# Design review: a minibinder for a PTS cellobiose IIA component

The starting design is an 81-residue minibinder that lays its second and third helices against a helical face of the target, the PTS cellobiose IIA component from Bacillaceae. Every structure and binding effect described here is computed, and however plausible, none has been measured.

Target sequence: MSLSEETEAVSFGLILHSGNARSYGMEAIAFAKSGEWEKASECVEKGKEELLLAQKTHTDMIQKEAGGDKTEISLLLMHSEDHFMMGQLTIDLANEVIDIYKKLEGEVKK

Starting design: SSSSLARVVRFFRRLLADAGDDVRALTRLARTFYRFARRLFDDIDDDDDDGEAYAAAIREIADLAADAVERLVLIDDRRSQ

A model of the two together, with the target as the first chain:
Amino acid sequence: MSLSEETEAVSFGLILHSGNARSYGMEAIAFAKSGEWEKASECVEKGKEELLLAQKTHTDMIQKEAGGDKTEISLLLMHSEDHFMMGQLTIDLANEVIDIYKKLEGEVKK
Amino acid sequence: SSSSLARVVRFFRRLLADAGDDVRALTRLARTFYRFARRLFDDIDDDDDDGEAYAAAIREIADLAADAVERLVLIDDRRSQ
Repeated sequence: MSLSEETEAVSFGLILHSGNARSYGMEAIAFAKSGEWEKASECVEKGKEELLLAQKTHTDMIQKEAGGDKTEISLLLMHSEDHFMMGQLTIDLANEVIDIYKKLEGEVKK
Repeated sequence: SSSSLARVVRFFRRLLADAGDDVRALTRLARTFYRFARRLFDDIDDDDDDGEAYAAAIREIADLAADAVERLVLIDDRRSQ
């Protein structure tokens, strides 16, 4: 696989896994709203797994660049990095929203 | 007081509406909503007549935080075309 093809594959992987993480985050929030805490937690964990896959490929690319291997920078890679950051943010915020819904349900049942 | 909580919720709702598709504003709002809701929750632990008003406000603010996250996702989905 050429360097350009490798950069493209990493970029599409970042976009794909980040999109999956966002979908899991939204699904987790929906489960939390309906009080399905175990399902909400499973969705958050699946979202984190997707982000780890995206992070691994991204970290490998950065390490090659720091080690003297040049990765071709492109608008696609920059775009895919933006999506990765949005995926991370979505999962972090979903956790916070779920935490509040869960705490609120515990207070109501007392 | 319950009238103060209702006023804060209306203010937060307006802030979310005014944020539009501003990613930075939506992010700050989601985190602000979380922090404020968390502080309100910590205040409930007393035997207080306002407990139901606190719980209602916390739920509305949690819903606003969820709405902010949902809007962020929709913005990103449009950019992913």

Binder helix 2 follows target L89, L93, E96, I100 and K103, with Y34 and R38 making polar contacts to target D99. Helix 3 runs back from target L104 and Y101, past I29 and M26, to R22 and H83, where binder D76 and D77 form salt bridges with R22. Each trial makes one mutation in the reference, the best design so far, which is initially the starting design.

## Trial 1: A66Q

Carrying A66Q, the binder is predicted to bind far more weakly than the reference. In helix 3, A66 only grazes target I29, K33, V97 and Y101. Glutamine leaves the complex without a dependable pose, perhaps because its polar amide suits these largely nonpolar surroundings poorly.

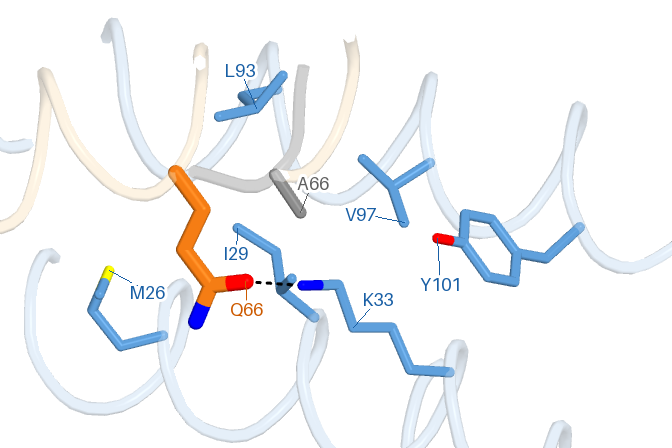
A66Q near target I29, K33, V97 and Y101, with the old side chain gray, the new one orange and target residues blue. The close-ups each come from a single predicted structure, whose polar contacts are dashed; the text follows the consensus of the predictions, so the two can differ.

## Trial 2: A37L

Predicted affinity is severely compromised by A37L. The helix 2 alanine rests against target I100, and the leucine variant cannot be placed reliably. The helices may approach too closely here for a larger side chain.

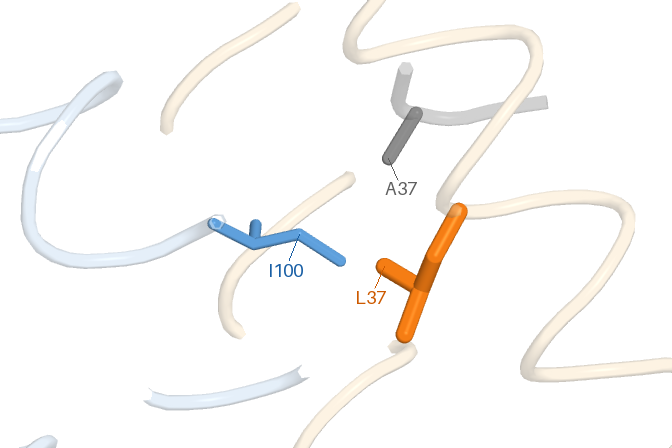
A37L beside target I100.

## Trial 3: A66G

Relative to the reference, A66G makes a poorer predicted binder. Glycine removes the methyl group that brushes target I29 and V97, and the binding mode becomes uncertain. Lost nonpolar surface and a more flexible helix could both contribute.

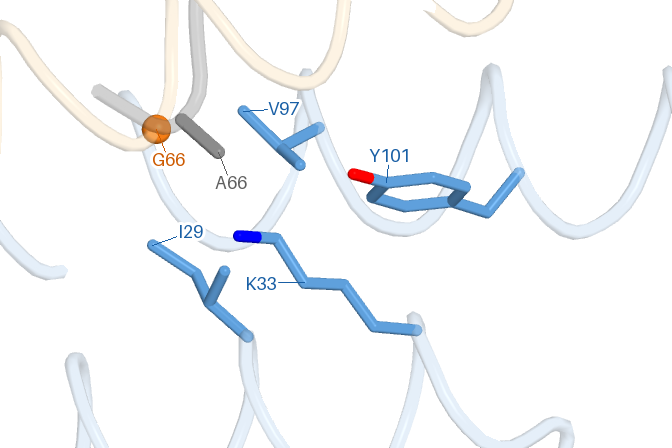
A66G with target I29, K33, V97 and Y101.

## Trial 4: Y34W

For modelled binding, Y34W is strongly detrimental. The helix 2 tyrosine lies against target E96 and I100 and hydrogen-bonds to D99. No convincing arrangement emerges with tryptophan, whose larger ring system may be hard to accommodate here.

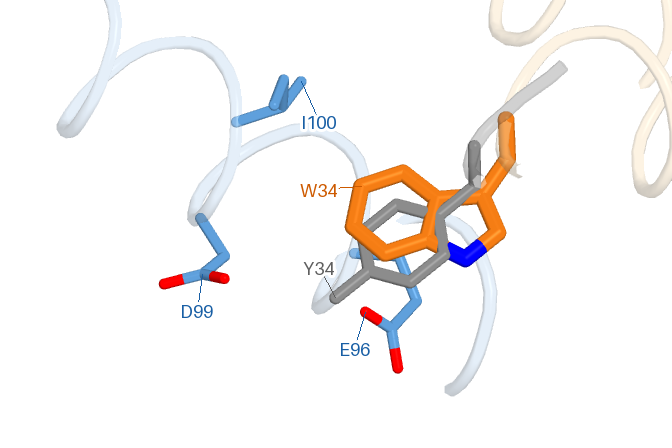
Y34W with target E96, D99 and I100.

## Trial 5: L72W

The L72W variant shows poorer predicted binding. Leucine in helix 3 meets target M86, a natural pairing of aliphatic side chains. With tryptophan the placement is unreliable, suggesting that a broad, rigid ring fits this spot less well.

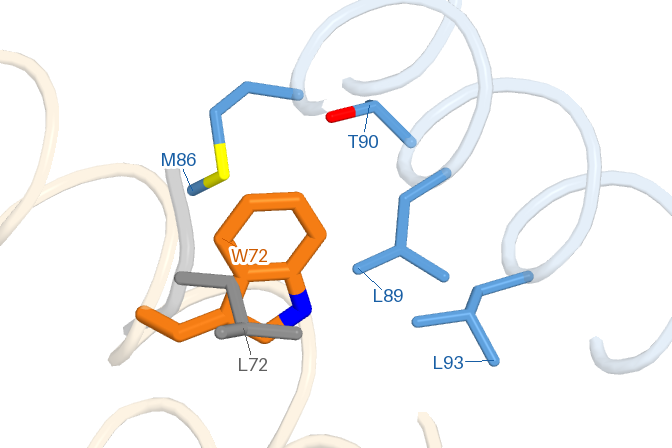
L72W near target M86, L89, T90 and L93.

## Trial 6: D76H

Carrying D76H, the binder is essentially unchanged in predicted binding. Histidine keeps the aspartate's packing against target R22, H83 and M86 but loses its salt bridge to R22 and hydrogen bond to H83. Binder L72 also leaves M86, and binder R79 loses a backbone hydrogen bond to target H79. These polar links may be worth little at the edge of the interface, and the reference keeps D76.

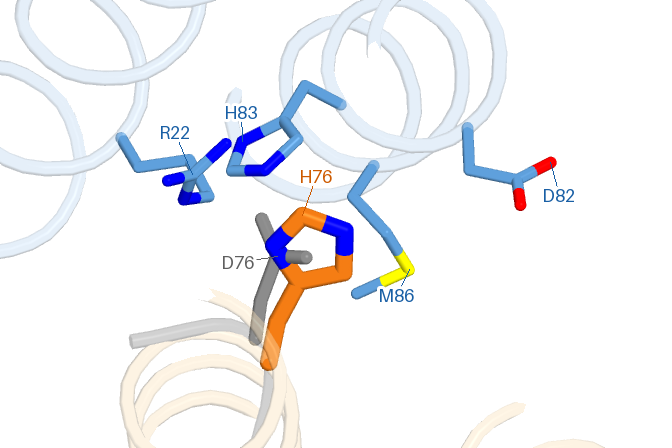
D76H with target R22, H83 and M86.

## Trial 7: Y34F

Predicted affinity falls sharply with Y34F. Phenylalanine keeps the ring but lacks the hydroxyl that bonds to target D99, and the pose becomes doubtful. One reading is that an aromatic ring sits awkwardly here, and tyrosine's hydroxyl partly compensates.

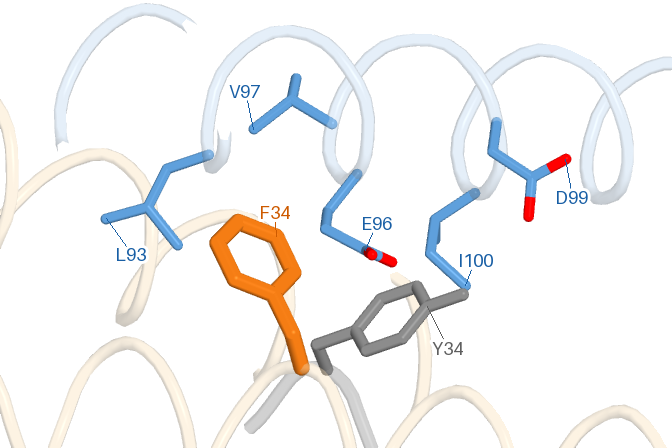
Y34F near target E96, D99 and I100.

## Trial 8: A62D

Against the reference, A62D is predicted to make a much poorer binder. The helix 3 alanine nestles against target I100 and Y101, while the aspartate variant has no trustworthy pose. Burying a carboxylate against these side chains would probably cost it water without supplying a countercharge.

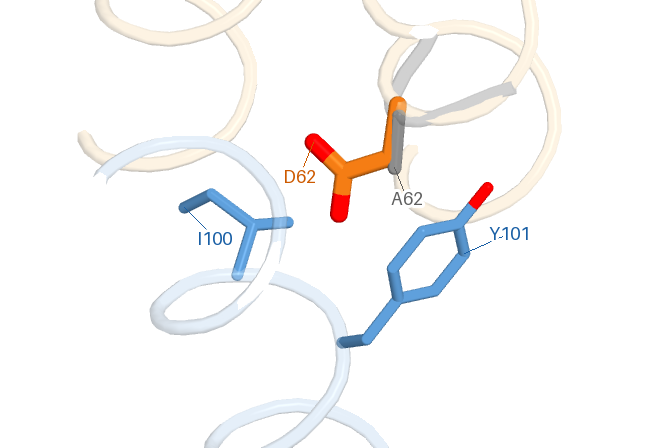
A62D laid onto the earlier design's pose, beside target I100 and Y101.

## Trial 9: A65S

For predicted binding, A65S is about neutral. Both alanine and serine at this helix 3 position just skim target V97, so the added hydroxyl appears to matter little. The mutation is not retained.

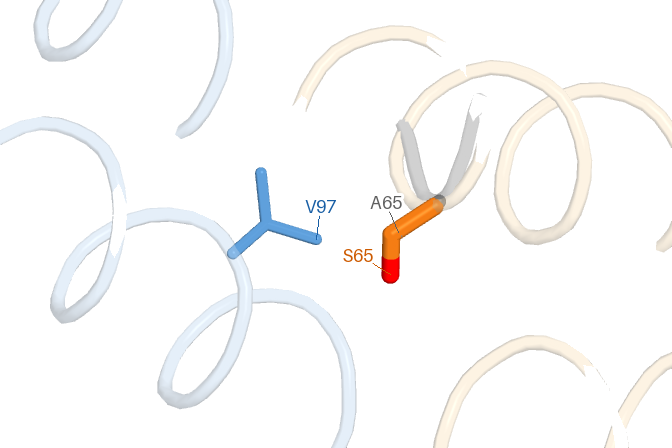
A65S beside target V97.

## Trial 10: A37M

The A37M variant shows much poorer predicted binding. Where alanine sits against target I100, methionine leaves the complex poorly defined. It is more flexible than leucine yet also fares badly, which points to size as the difficulty.

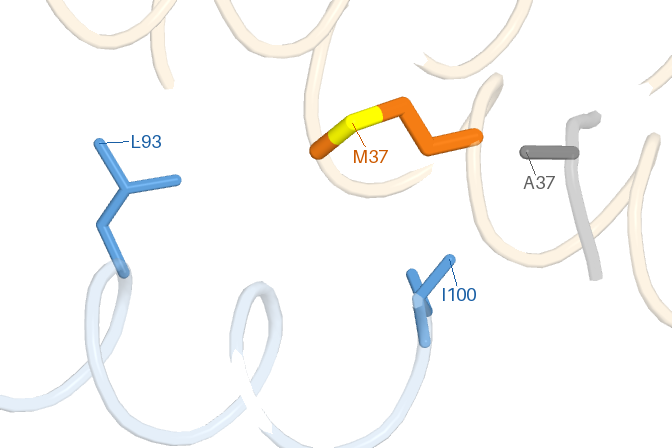
A37M with target L93 and I100.

## Trial 11: Y34V

Carrying Y34V, the binder improves in predicted binding and becomes the new reference. Valine still touches target E96 and I100 but gives up the hydrogen bond to D99. Binder R59 gains contact with target Y101, while binder R38 stops packing against I100 and K103, and A62 against I100.

The D99 hydrogen bond is therefore dispensable in the model. The contacts alone do not explain the gain, though a compact side chain may let the helices settle more comfortably than an aromatic ring does.

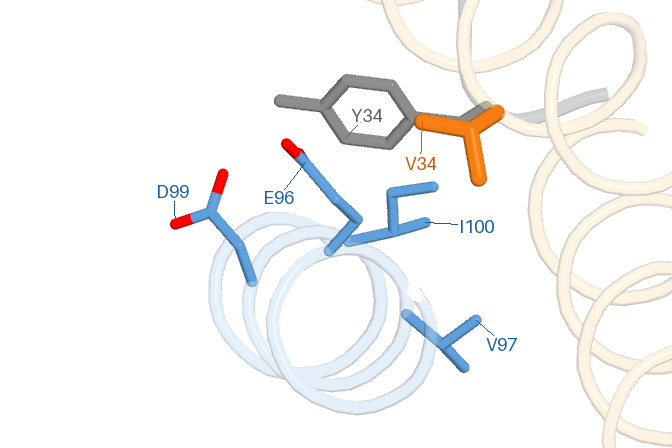
Y34V with target E96, V97, D99 and I100.

## Trial 12: R59I

Predicted affinity is heavily compromised by R59I. In the reference, this helix 3 arginine lies along target Y101 and L104, whereas the isoleucine variant finds no clear placement. A shorter, branched side chain may lack the reach to cover both, even though it is more hydrophobic.

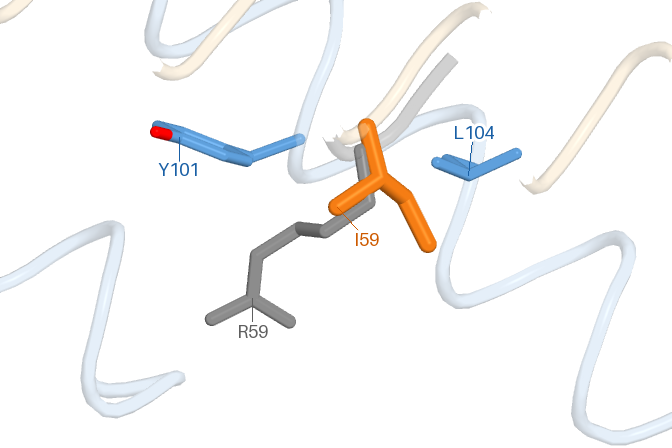
R59I with target Y101 and L104.

## Trial 13: A37M

Relative to the reference, which now carries V34, A37M again makes a far poorer predicted binder. Methionine contacts target I100 as alanine does, but binder V34 loses its own contact with I100. The longer side chain may prop helix 2 away from the target.

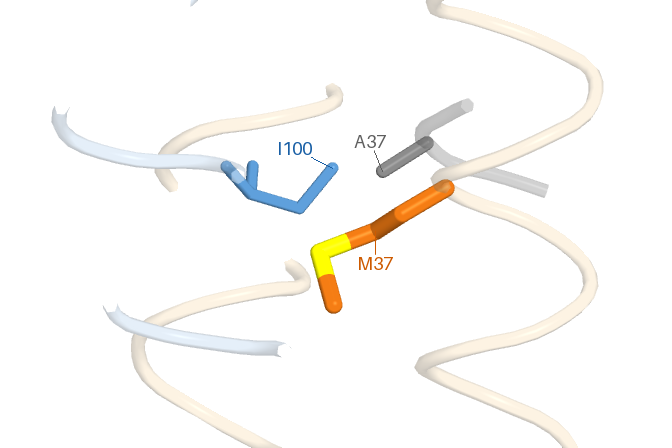
A37M beside target I100.

## Trial 14: V69W

For computed binding, V69W is highly detrimental. The helix 3 valine sits against target I29 and L93, and tryptophan leaves the docking unresolved. A large ring probably disrupts a fit that suits a compact aliphatic group.

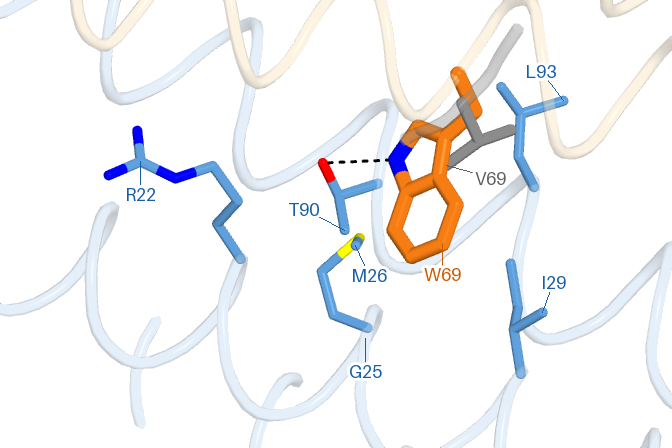
V69W near target M26, I29, T90 and L93.

## Trial 15: L72A

The L72A variant shows weaker predicted binding. Alanine hardly reaches target M86, and binder D76 loses its packing against target R22 and H83 along with its hydrogen bond to H83. Binder S80 bonds to H83 instead. Taken with L72W, this suggests that a medium-sized side chain best seats this end of helix 3.

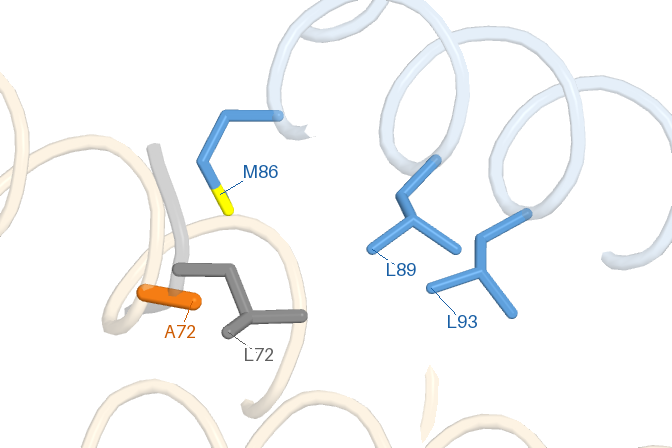
L72A near target M86, L89 and L93.

## Trial 16: E70A

Carrying E70A, the binder is predicted to bind about as well as the reference. Alanine preserves the helix 3 contact with target M26, so the carboxylate seems unnecessary. Binder F41 gains target I100, while binder S80 loses H83. The reference keeps E70.

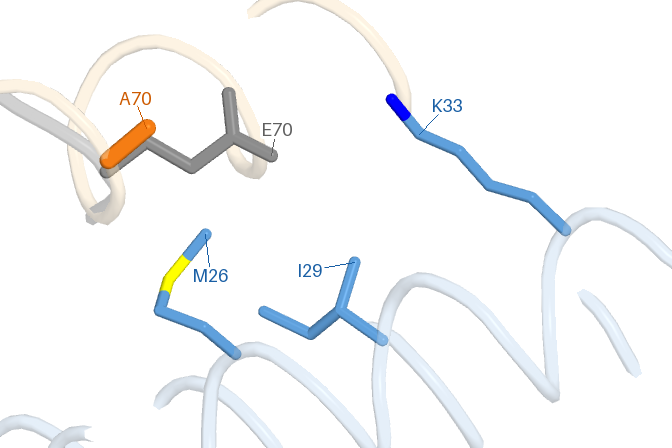
E70A with target M26, I29 and K33.

## Trial 17: D45H

Predicted affinity is essentially unaltered by D45H. This loop aspartate has no lasting contact with the target, and histidine only brushes target E107. The position appears too peripheral to matter much, and the mutation is not carried forward.

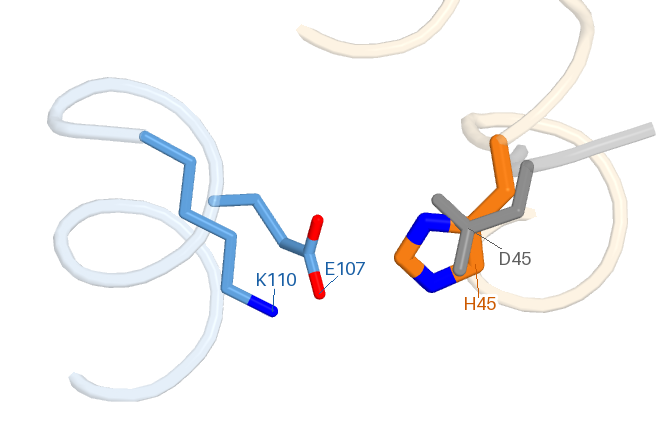
D45H near target E107 and K110.

## Trial 18: A66W

Relative to the reference, A66W makes a better predicted binder, and it is adopted. Alanine only skirts target I29, K33, V97 and Y101, but tryptophan lies against G25, M26, I29, L93 and A94. The small G25 and A94 plausibly leave a hollow between the target helices that a broad hydrophobic ring can fill, as glutamine and glycine could not.

Neighboring contacts shift too. Binder R38 regains target I100 and V69 moves from target I29 to T90, while binder A30 and A37 lose L93 and I100, respectively.

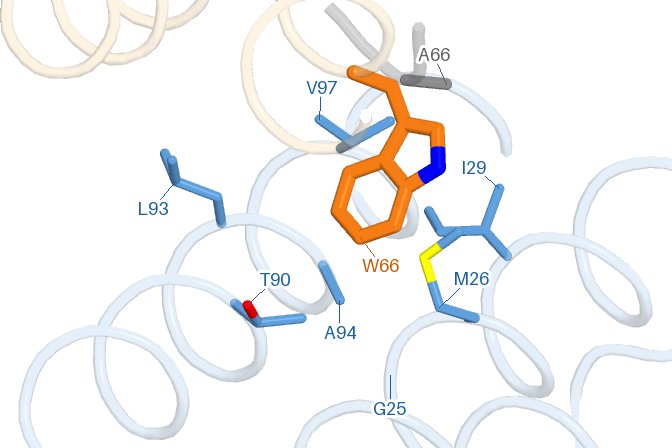
A66W with target G25, M26, I29, L93 and A94.

## Trial 19: V69H

For predicted binding, V69H is detrimental, and the reference stands. Histidine keeps valine's contacts with target T90 and L93, adds L89 and hydrogen-bonds to T90. Binder A30 regains L93, but binder T27 loses L89, E70 loses M26 and D76 loses its hydrogen bond to H83. Binder D46 also comes near the like-charged target E107. The new hydrogen bond apparently does not repay the disturbance from a larger, polar ring.

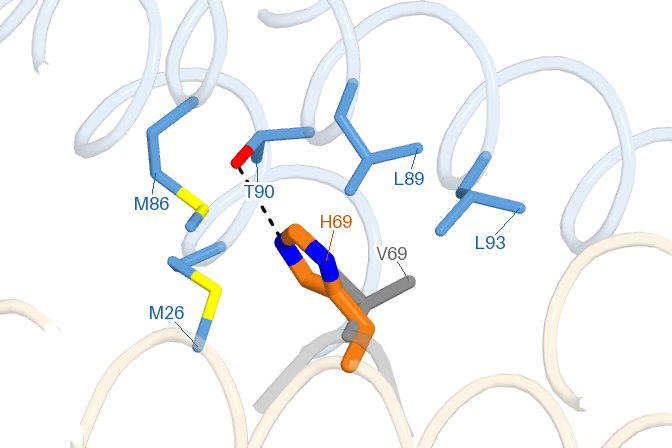
V69H with target L89, T90 and L93.

## The final design

The best design carries Y34V and A66W. It has a confidently modelled interface and is predicted to bind far better than the starting design.

Final sequence: SSSSLARVVRFFRRLLADAGDDVRALTRLARTFVRFARRLFDDIDDDDDDGEAYAAAIREIADLAWDAVERLVLIDDRRSQ

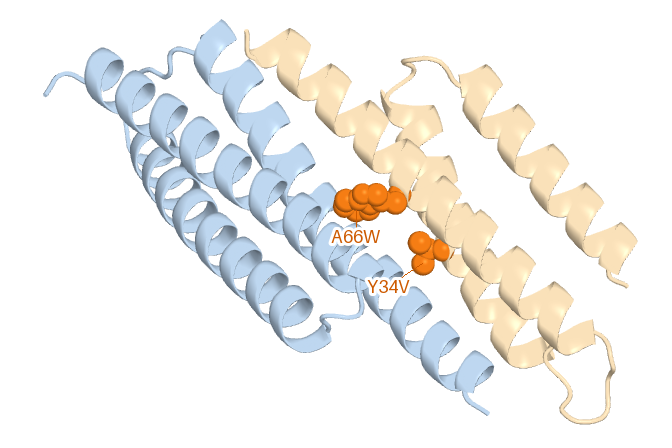
The final complex, with the target pale blue, the binder pale orange and the side chains that differ from the start as orange spheres.

## What this target wants

The predictions favor a hydrophobic center with side chains sized to each site. At binder position 66, they favor tryptophan reaching target G25, M26, I29, L93 and A94. Around target I100, they favor compact residues: valine at binder position 34 and alanine at 37 and 62. Binder V69 against target T90 and L93, L72 against M86 and the long R59 beside L104 each outperform the replacements tried.

Polar contacts border this center, with binder R38 pairing with target E96 and D99, D63 with Y101, and D76 and D77 with R22. Of these only D76 is tested, and it tolerates histidine. Binder positions 45, 65 and 70 also accept the changes tried, without predicted gain.

The predictions disfavor aromatic rings at binder positions 34 and 69, larger side chains at 37, isoleucine at 59, aspartate at 62, glycine or glutamine at 66, and alanine or tryptophan at 72. Overall, they favor filling the hollow near target G25 and A94 while avoiding extra bulk where the helices already meet closely.